The target is an arsenate reductase-like protein from Bacteroidota.

Target sequence: MKRIYYLSTCSTCTRILKLISTEDTELIDLKKQNISPEDLDLMKTYSGNYESLFNKRAQKYKSLTDDEKPVNDGDYRSLILKEYTFLKRPAAIIEDKVIVGNNTAAIDSFIKEFGSKN

Starting minibinder sequence: SNSLGEREKKEFKALKKEARELVEQNVGRIRKEERKIAAAGGNKAAEERVERIKGEQIEIIKKLKALREKEPTKKNIRYAKQIVRDLRELKKKV

Folding the sequences together gives this model.
């Protein structure tokens, strides 16, 4: 299984997608469809926790009151399912591996696992 | 190498694929069980059982990941078969 959640209005997401081979890969635009509970739970199963999938740089996260902030791993799950901007992007499942985010390590992992685009 | 080498390569790849499919199925079954427990108002013993099952799957996943770069030796094929059996047994618990 090869699946990538991305944000079509995020230039970093689209730049990463241009660097890699996405043949035989399902591409899901978060503006059209948030991550499914099934895929999020599968990502957590491979990554070890929901917190590692969570985008703490989101403006909506910074706007949360102290009472609204997550205090356990299940809270991160709930927030991601309610608001797509809380999922790090791009977020991919490929075989038994999860790759999330847009830092250098994430980009290198995307290229390694999906292969370079010609 | 020879036709036996290709058979082992094919078998090893198929076992790893089956294991990944079983992991995905188990995630769905665990989530369904969690929803049932929540809908019934919660139950501490049931919640603890589900957490143990999730922990067992995590340990099996670690073993599966360790096979990612391994060669299809007889030892590694036996290990992959054991992983598939463990995931099937876990499926029965959920």

Every structure and every effect on binding described here is predicted by computation rather than measured.

## Lys65→Tyr

What does Lys65→Tyr, on the binder's second helix, do to the starting design? The candidate ranks worse. Lys65 hydrogen-bonds to the backbone of target Tyr46, whereas the tyrosine version cannot be placed reliably on the target. A rigid ring may fit poorly where a flexible chain reaches the backbone. The starting design remains the incumbent, the best so far and the basis for the next candidate.

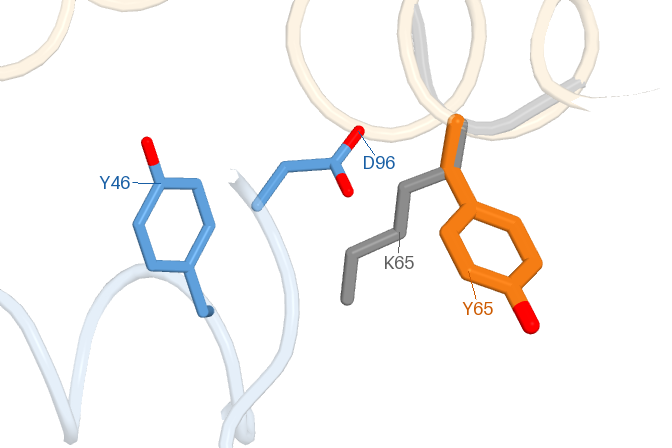
Lys65→Tyr laid onto the earlier design's pose near target Tyr46 and Asp96, with the old side chain gray, the new one orange and target residues blue. Each close-up shows one of several predicted models, with close polar atoms joined by dashes; only those that persist from model to model count as bonds in the text.

## Ile58→Gln

How does Ile58→Gln, also on the second helix, fare? Predicted affinity is higher, and this candidate becomes the incumbent. Isoleucine has no lasting contact with the target, but glutamine hydrogen-bonds to the backbone of target Thr45. Its amide offers a bond that a hydrocarbon side chain cannot make, which apparently outweighs the loss of a salt bridge between binder Arg31 and target Asp41.

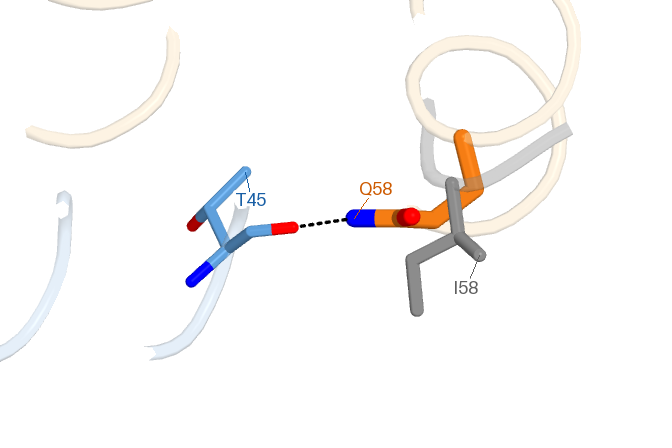
Ile58→Gln beside target Thr45.

## Glu24→Arg

What follows from reversing a charge on the first helix with Glu24→Arg? The design ranks better, so the substitution is kept. Both side chains rest against target Leu42, but glutamate also puts a negative charge near target Asp39. Relief of that repulsion is the likely benefit, even though binder Arg68 loses its salt bridge to target Glu113.

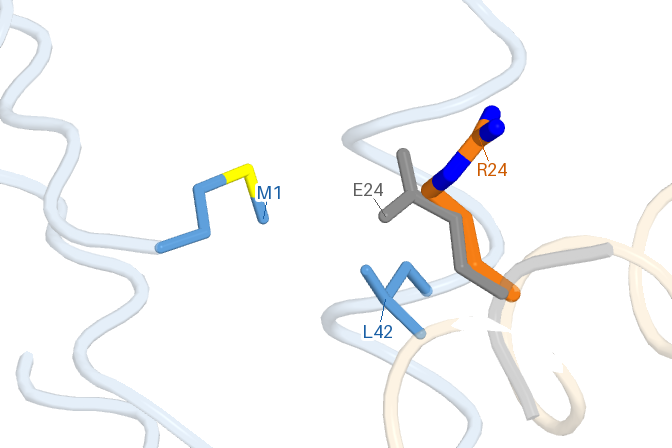
Glu24→Arg with target Met1 and Leu42.

## Arg31→Leu

Where does Arg31→Leu, farther along the first helix, leave the design? It ranks better and takes over as the incumbent. Arg31 lies against target Arg77, bringing like charges together. Leucine instead nestles against target Pro37 and Glu38, and binder Arg35 gains a salt bridge to that same glutamate. Trading repulsion for nonpolar contact plausibly helps, although binder Glu34 now sits near the similarly charged target Asp41.

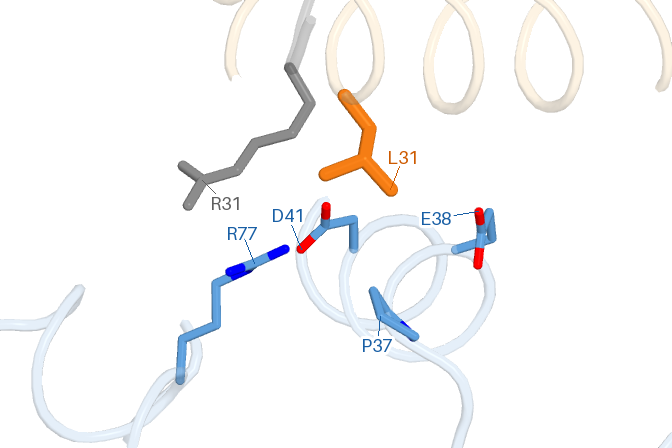
Arg31→Leu among target Pro37, Glu38, Asp41 and Arg77.

## Lys65→Gln

Does Lys65→Gln on the second helix make a difference? Predicted affinity is essentially unchanged, and the incumbent keeps its lysine. Glutamine preserves the hydrogen bond to the backbone of target Tyr46 and also bonds to the backbone of target Asp96. A slender polar side chain seems to serve here with or without a charge, and an added hydrogen bond need not move the ranking.

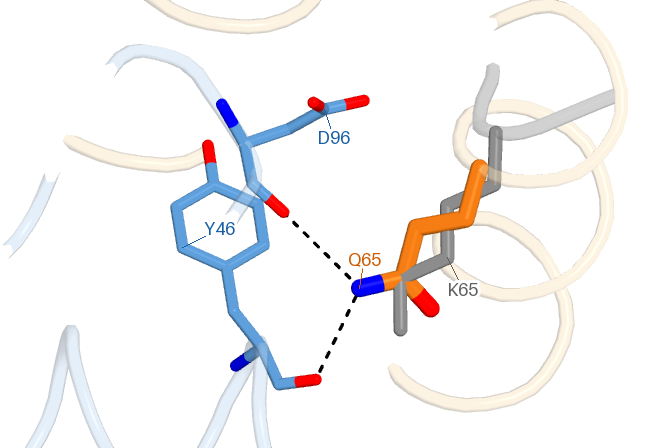
Lys65→Gln next to target Tyr46 and Asp96.

## Gln58→Arg

What happens when Gln58→Arg puts a longer, charged side chain on the second helix? Predicted affinity is lower, so Gln58 stays. Glutamine leans on target Thr45 and hydrogen-bonds to its backbone. Arginine gives up those contacts and brings a positive charge close to target Lys44. The site appears to prefer a neutral hydrogen-bonding group to either a cation or the original hydrocarbon.

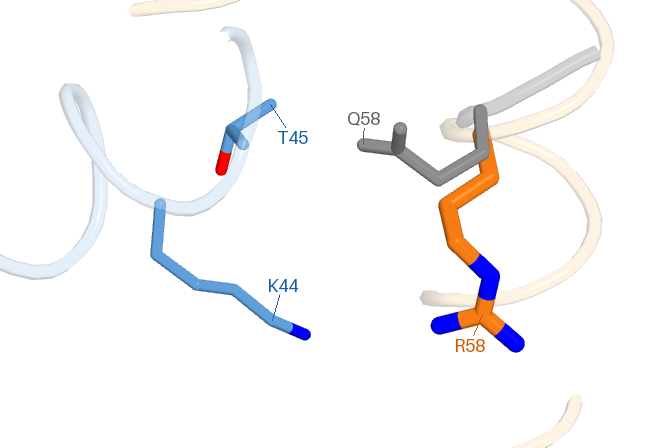
Gln58→Arg with target Lys44 and Thr45.

## Arg68→Glu

How does the second helix take the charge reversal Arg68→Glu? The candidate ranks far worse and is dropped. Arg68 forms a salt bridge with target Asp96, hydrogen-bonds to its backbone, and lies against both it and target Lys97, despite the lysine's positive charge. Glutamate replaces all this with a negative charge near Asp96, and binder Val27 loses touch with target Thr45. Lost bonds and new repulsion probably both contribute.

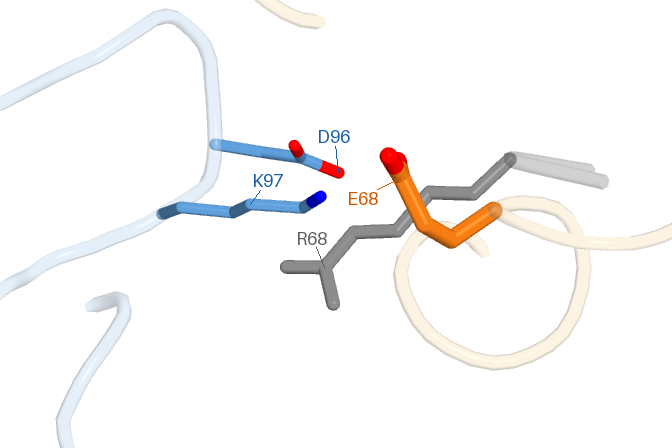
Arg68→Glu near target Asp96 and Lys97.

## Ala66→Gly

Does removing a methyl group from the second helix with Ala66→Gly matter? The ranking stays about the same, and alanine is retained. Neither residue makes a consistent contact with the target. Glycine generally makes helices less stable, and binder Arg68 no longer sits snugly against target Asp96, but neither change has an evident cost here.

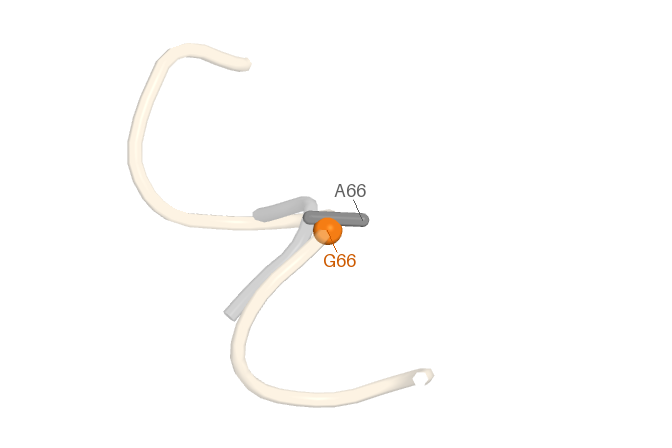
Ala66→Gly, with no target residue close enough to draw.

## Arg20→Asn and Lys65→Tyr

What comes of pairing Arg20→Asn on the first helix with Lys65→Tyr on the second? Predicted affinity is much lower, and neither is kept. In the incumbent, Arg20 lies along target Glu95 and Asp96 and forms a salt bridge with Glu95, while Lys65 bonds to the backbone of target Tyr46. The candidate has no dependable bound arrangement. Short, neutral asparagine cannot reproduce the salt bridge, but Lys65→Tyr ranks worse by itself in the starting design, so the share due to position 20 is unknown.

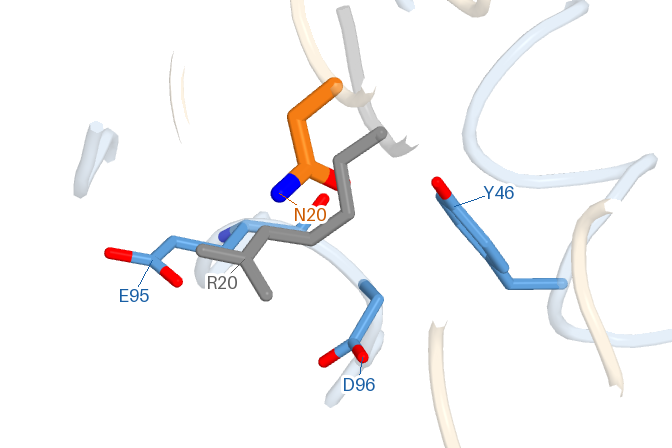
Arg20→Asn with target Tyr46, Glu95 and Asp96.

## Arg24→Phe and Leu64→Arg

How do Arg24→Phe on the first helix and Leu64→Arg on the second fare together? They rank worse, leaving the incumbent in place. There, Arg24 touches target Met1 and Leu42 and forms a salt bridge with target Asp39, though it is also near target Arg3. Binder Leu64 only grazes target Asp96.

The candidate sits on the target differently: Phe24 meets target Asp75, Ser78 and Leu79, and Arg64 pairs with target Asp67. These contacts belong to another arrangement, so they cannot be read as additions to the old interface, and neither substitution can be singled out as the cause.

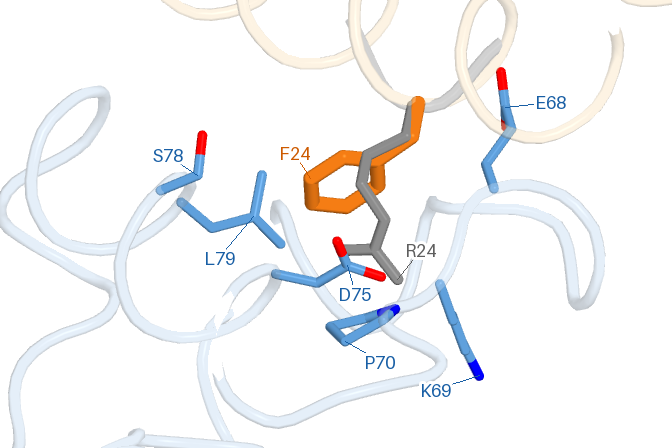
Arg24→Phe, with the old binder laid onto the new pose, near target Glu68, Lys69, Pro70, Asp75, Ser78 and Leu79.

## Gln57→Asp

What is the effect of Gln57→Asp on the second helix? It lowers predicted affinity and is set aside. Gln57 just brushes target Thr45, and aspartate has no persistent partner on the target, so the contacts explain little. Aspartate's weaker tendency to form helices is one possible reason.

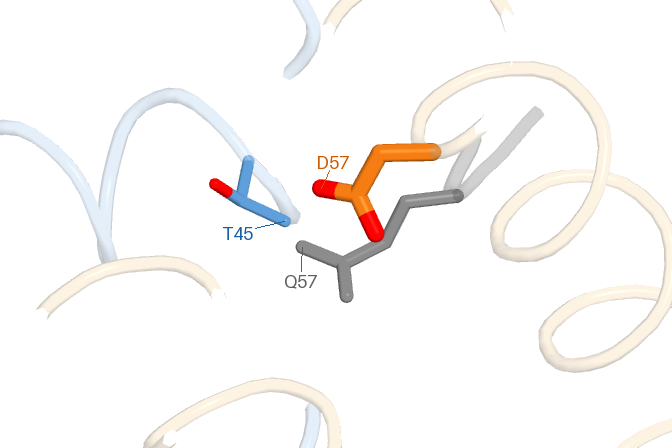
Gln57→Asp beside target Thr45.

## Val27→Phe

How does the interface respond to a larger hydrophobic group on the first helix, through Val27→Phe? The design ranks far worse, and valine stays. Val27 tucks against target Asp41, Leu42 and Thr45, while the phenylalanine version finds no convincing position on the target. A space suited to a small branched side chain is probably too tight for an aromatic ring.

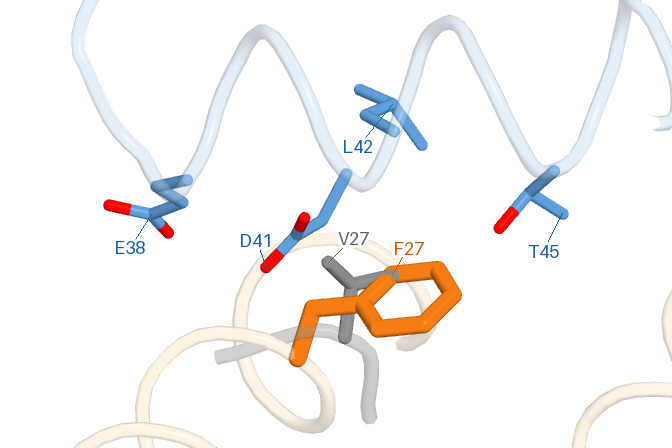
Val27→Phe among target Glu38, Asp41, Leu42 and Thr45.

## Leu64→Pro

What does Leu64→Pro do within the second helix? Predicted affinity is far lower, so the incumbent stands. Leucine has only a glancing contact with target Asp96, yet with proline the complex cannot be modelled with confidence. Proline lacks the backbone hydrogen needed for regular helical bonding, so it may distort the stretch that presents binder Ile61, Lys65 and Arg68.

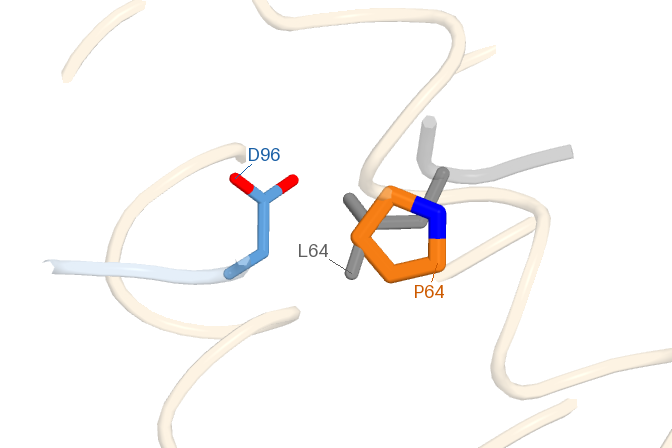
Leu64→Pro laid onto the earlier design's pose, near target Asp96.

## Lys13→Glu

Does the charge reversal Lys13→Glu, early in the first helix, shift the ranking? The candidate comes out about level with the incumbent and is not adopted. Neither side chain engages the target steadily, which may be why the charge matters so little. Binder Arg68 loses its close fit against target Asp96 without an apparent penalty.

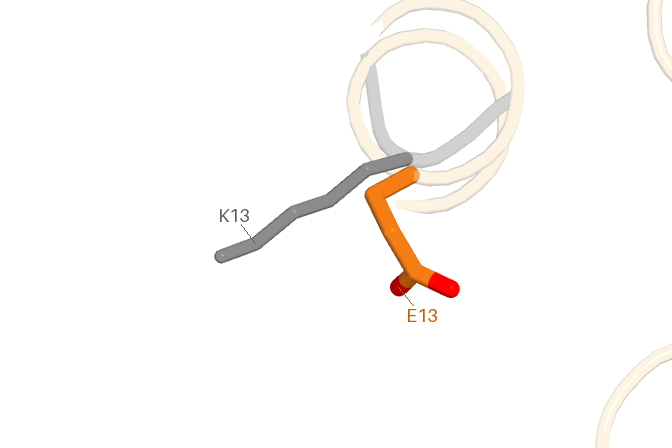
Lys13→Glu, with no target residue near enough to be shown.

## Arg68→Tyr

How does an aromatic side chain compare on the second helix, with Arg68→Tyr? It ranks far worse, and arginine is retained. Arg68 lies against target Asp96 and Lys97, holding the aspartate by both its charge and its backbone. With tyrosine, no trustworthy placement emerges, so new contacts cannot be assigned. Its bulky ring may be unable to bring a hydrogen-bonding group to Asp96 at a suitable angle.

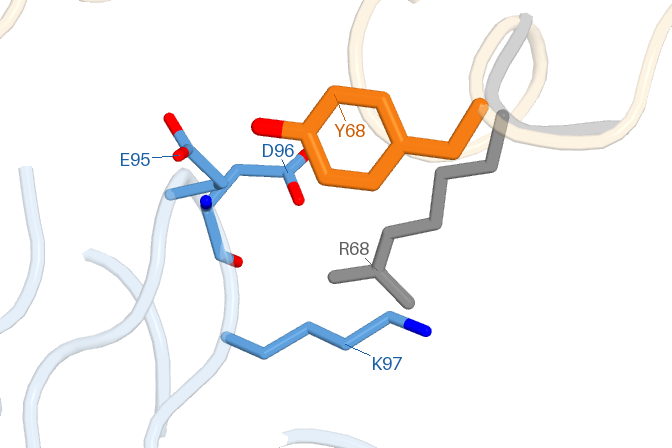
Arg68→Tyr laid onto the earlier design's pose, with target Glu95, Asp96 and Lys97.

## Ile61→Val

What does trimming a carbon from the second helix with Ile61→Val bring? Predicted affinity is higher, making this the new incumbent. Both residues sit against target Thr45 and Tyr46. Elsewhere, binder Arg24 is no longer close to the positive target Arg3, and binder Val27 loses contact with Thr45. The smaller side chain may let the helices settle differently, but the contacts give no clear explanation.

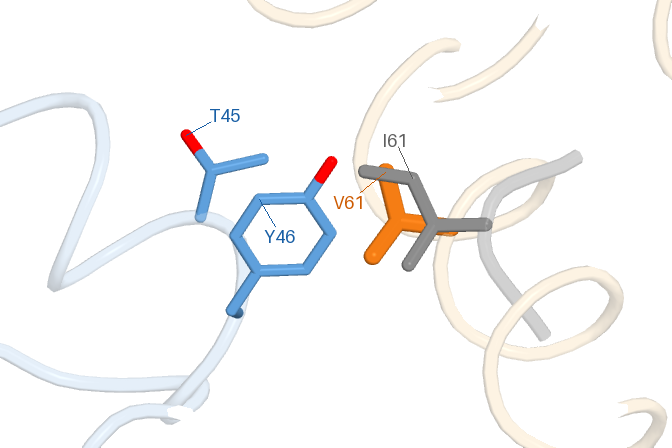
Ile61→Val beside target Thr45 and Tyr46.

## Lys65→Gln and Arg68→Asn

What happens when Lys65→Gln and Arg68→Asn replace neighboring positive charges on the second helix with amides? The candidate ranks better, and both substitutions are carried forward. Gln65 keeps lysine's hydrogen bond to the backbone of target Tyr46, bonds to the backbone of target Asp96, and rests against that aspartate. Asn68 hydrogen-bonds to Asp96, giving up arginine's salt bridge, backbone bond and close contact with target Asp96 and Lys97. Binder Gln58 also gains hydrogen bonds to the backbone and side chain of target Lys44.

This network seems to more than replace the salt bridge. Lys65→Gln alone makes little difference in an earlier incumbent and Arg68→Asn is not tested alone, so the gain belongs to the pair.

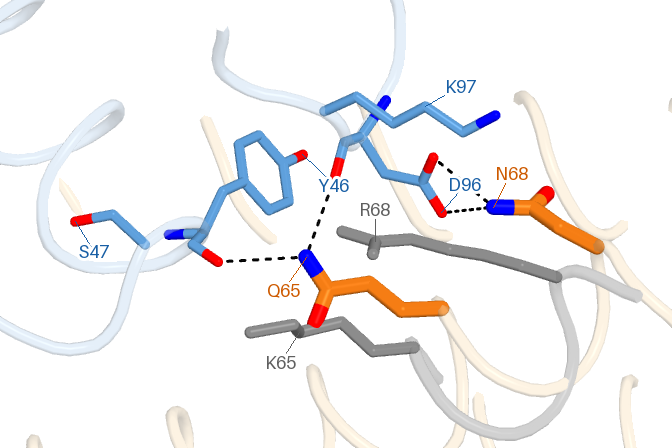
Arg68→Asn and Lys65→Gln with target Tyr46, Ser47, Asp96 and Lys97.

## Val27→Asn

How does Val27→Asn, a polar replacement of similar size on the first helix, compare? Predicted affinity is lower, and the incumbent keeps valine. Val27 fits against target Asp41 and Leu42, whereas asparagine hydrogen-bonds to target Thr45. Binder Leu31 also loses contact with target Pro37. Nonpolar fit seems to be worth more here than the new bond, even though binder Arg24 and Glu34 are no longer near like charges on the target.

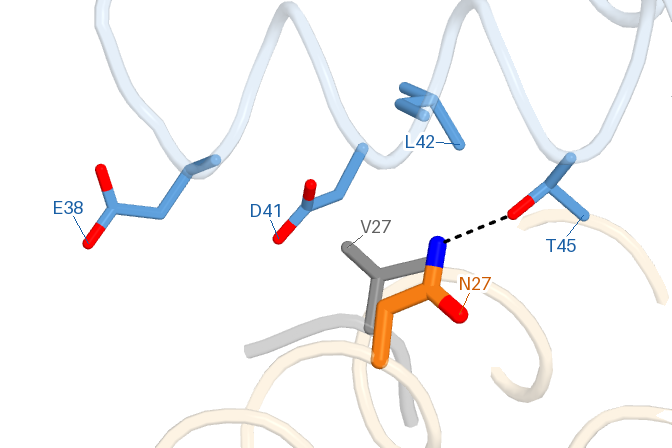
Val27→Asn among target Glu38, Asp41, Leu42 and Thr45.

## What this target wants from a binder

The best design overall carries Glu24→Arg, Arg31→Leu, Ile58→Gln, Ile61→Val, Lys65→Gln and Arg68→Asn. It ranks far better than the start, and its interface is predicted with confidence.

Final sequence: SNSLGEREKKEFKALKKEARELVRQNVGRILKEERKIAAAGGNKAAEERVERIKGEQQEIVKKLQALNEKEPTKKNIRYAKQIVRDLRELKKKV

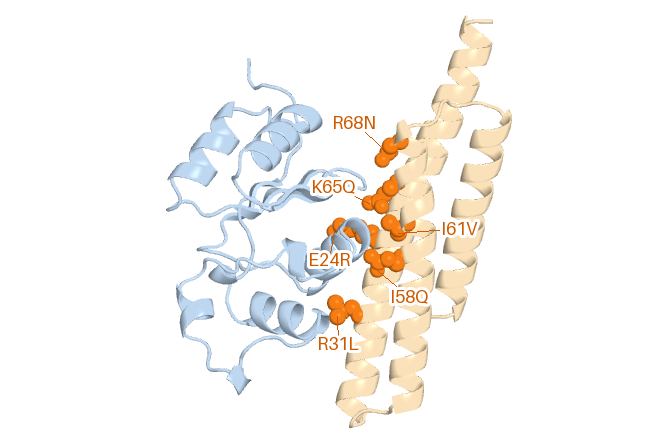
The whole final complex, with the target pale blue, the binder pale orange and side chains that differ from the start as orange spheres.

The predictions favor modestly sized nonpolar side chains along the target helix that runs through Pro37 to Tyr46. Binder Val27 meets target Asp41 and Leu42, binder Leu31 meets Pro37 and Glu38, and binder Val61 meets Thr45 and Tyr46. Binder Val23 also touches Tyr46, though no substitution tests it.

On the second helix, they favor neutral amides: Gln58 for target Lys44 and Thr45, and Gln65 together with Asn68 for target Tyr46 and Asp96. On the first, arginine is preferred to glutamate at position 24. Binder Arg20 and Arg35 form salt bridges with target Glu95 and Glu38 respectively, although their individual worth is not isolated.

The predictions disfavor aromatic rings at binder positions 27, 65 and 68, asparagine at 27, aspartate at 57 and proline at 64. They also weigh against a positive charge at 58 near target Lys44 and a negative one at 68 near target Asp96. Overall, they favor intact helices that present a compact nonpolar patch with hydrogen-bonding side chains beside it.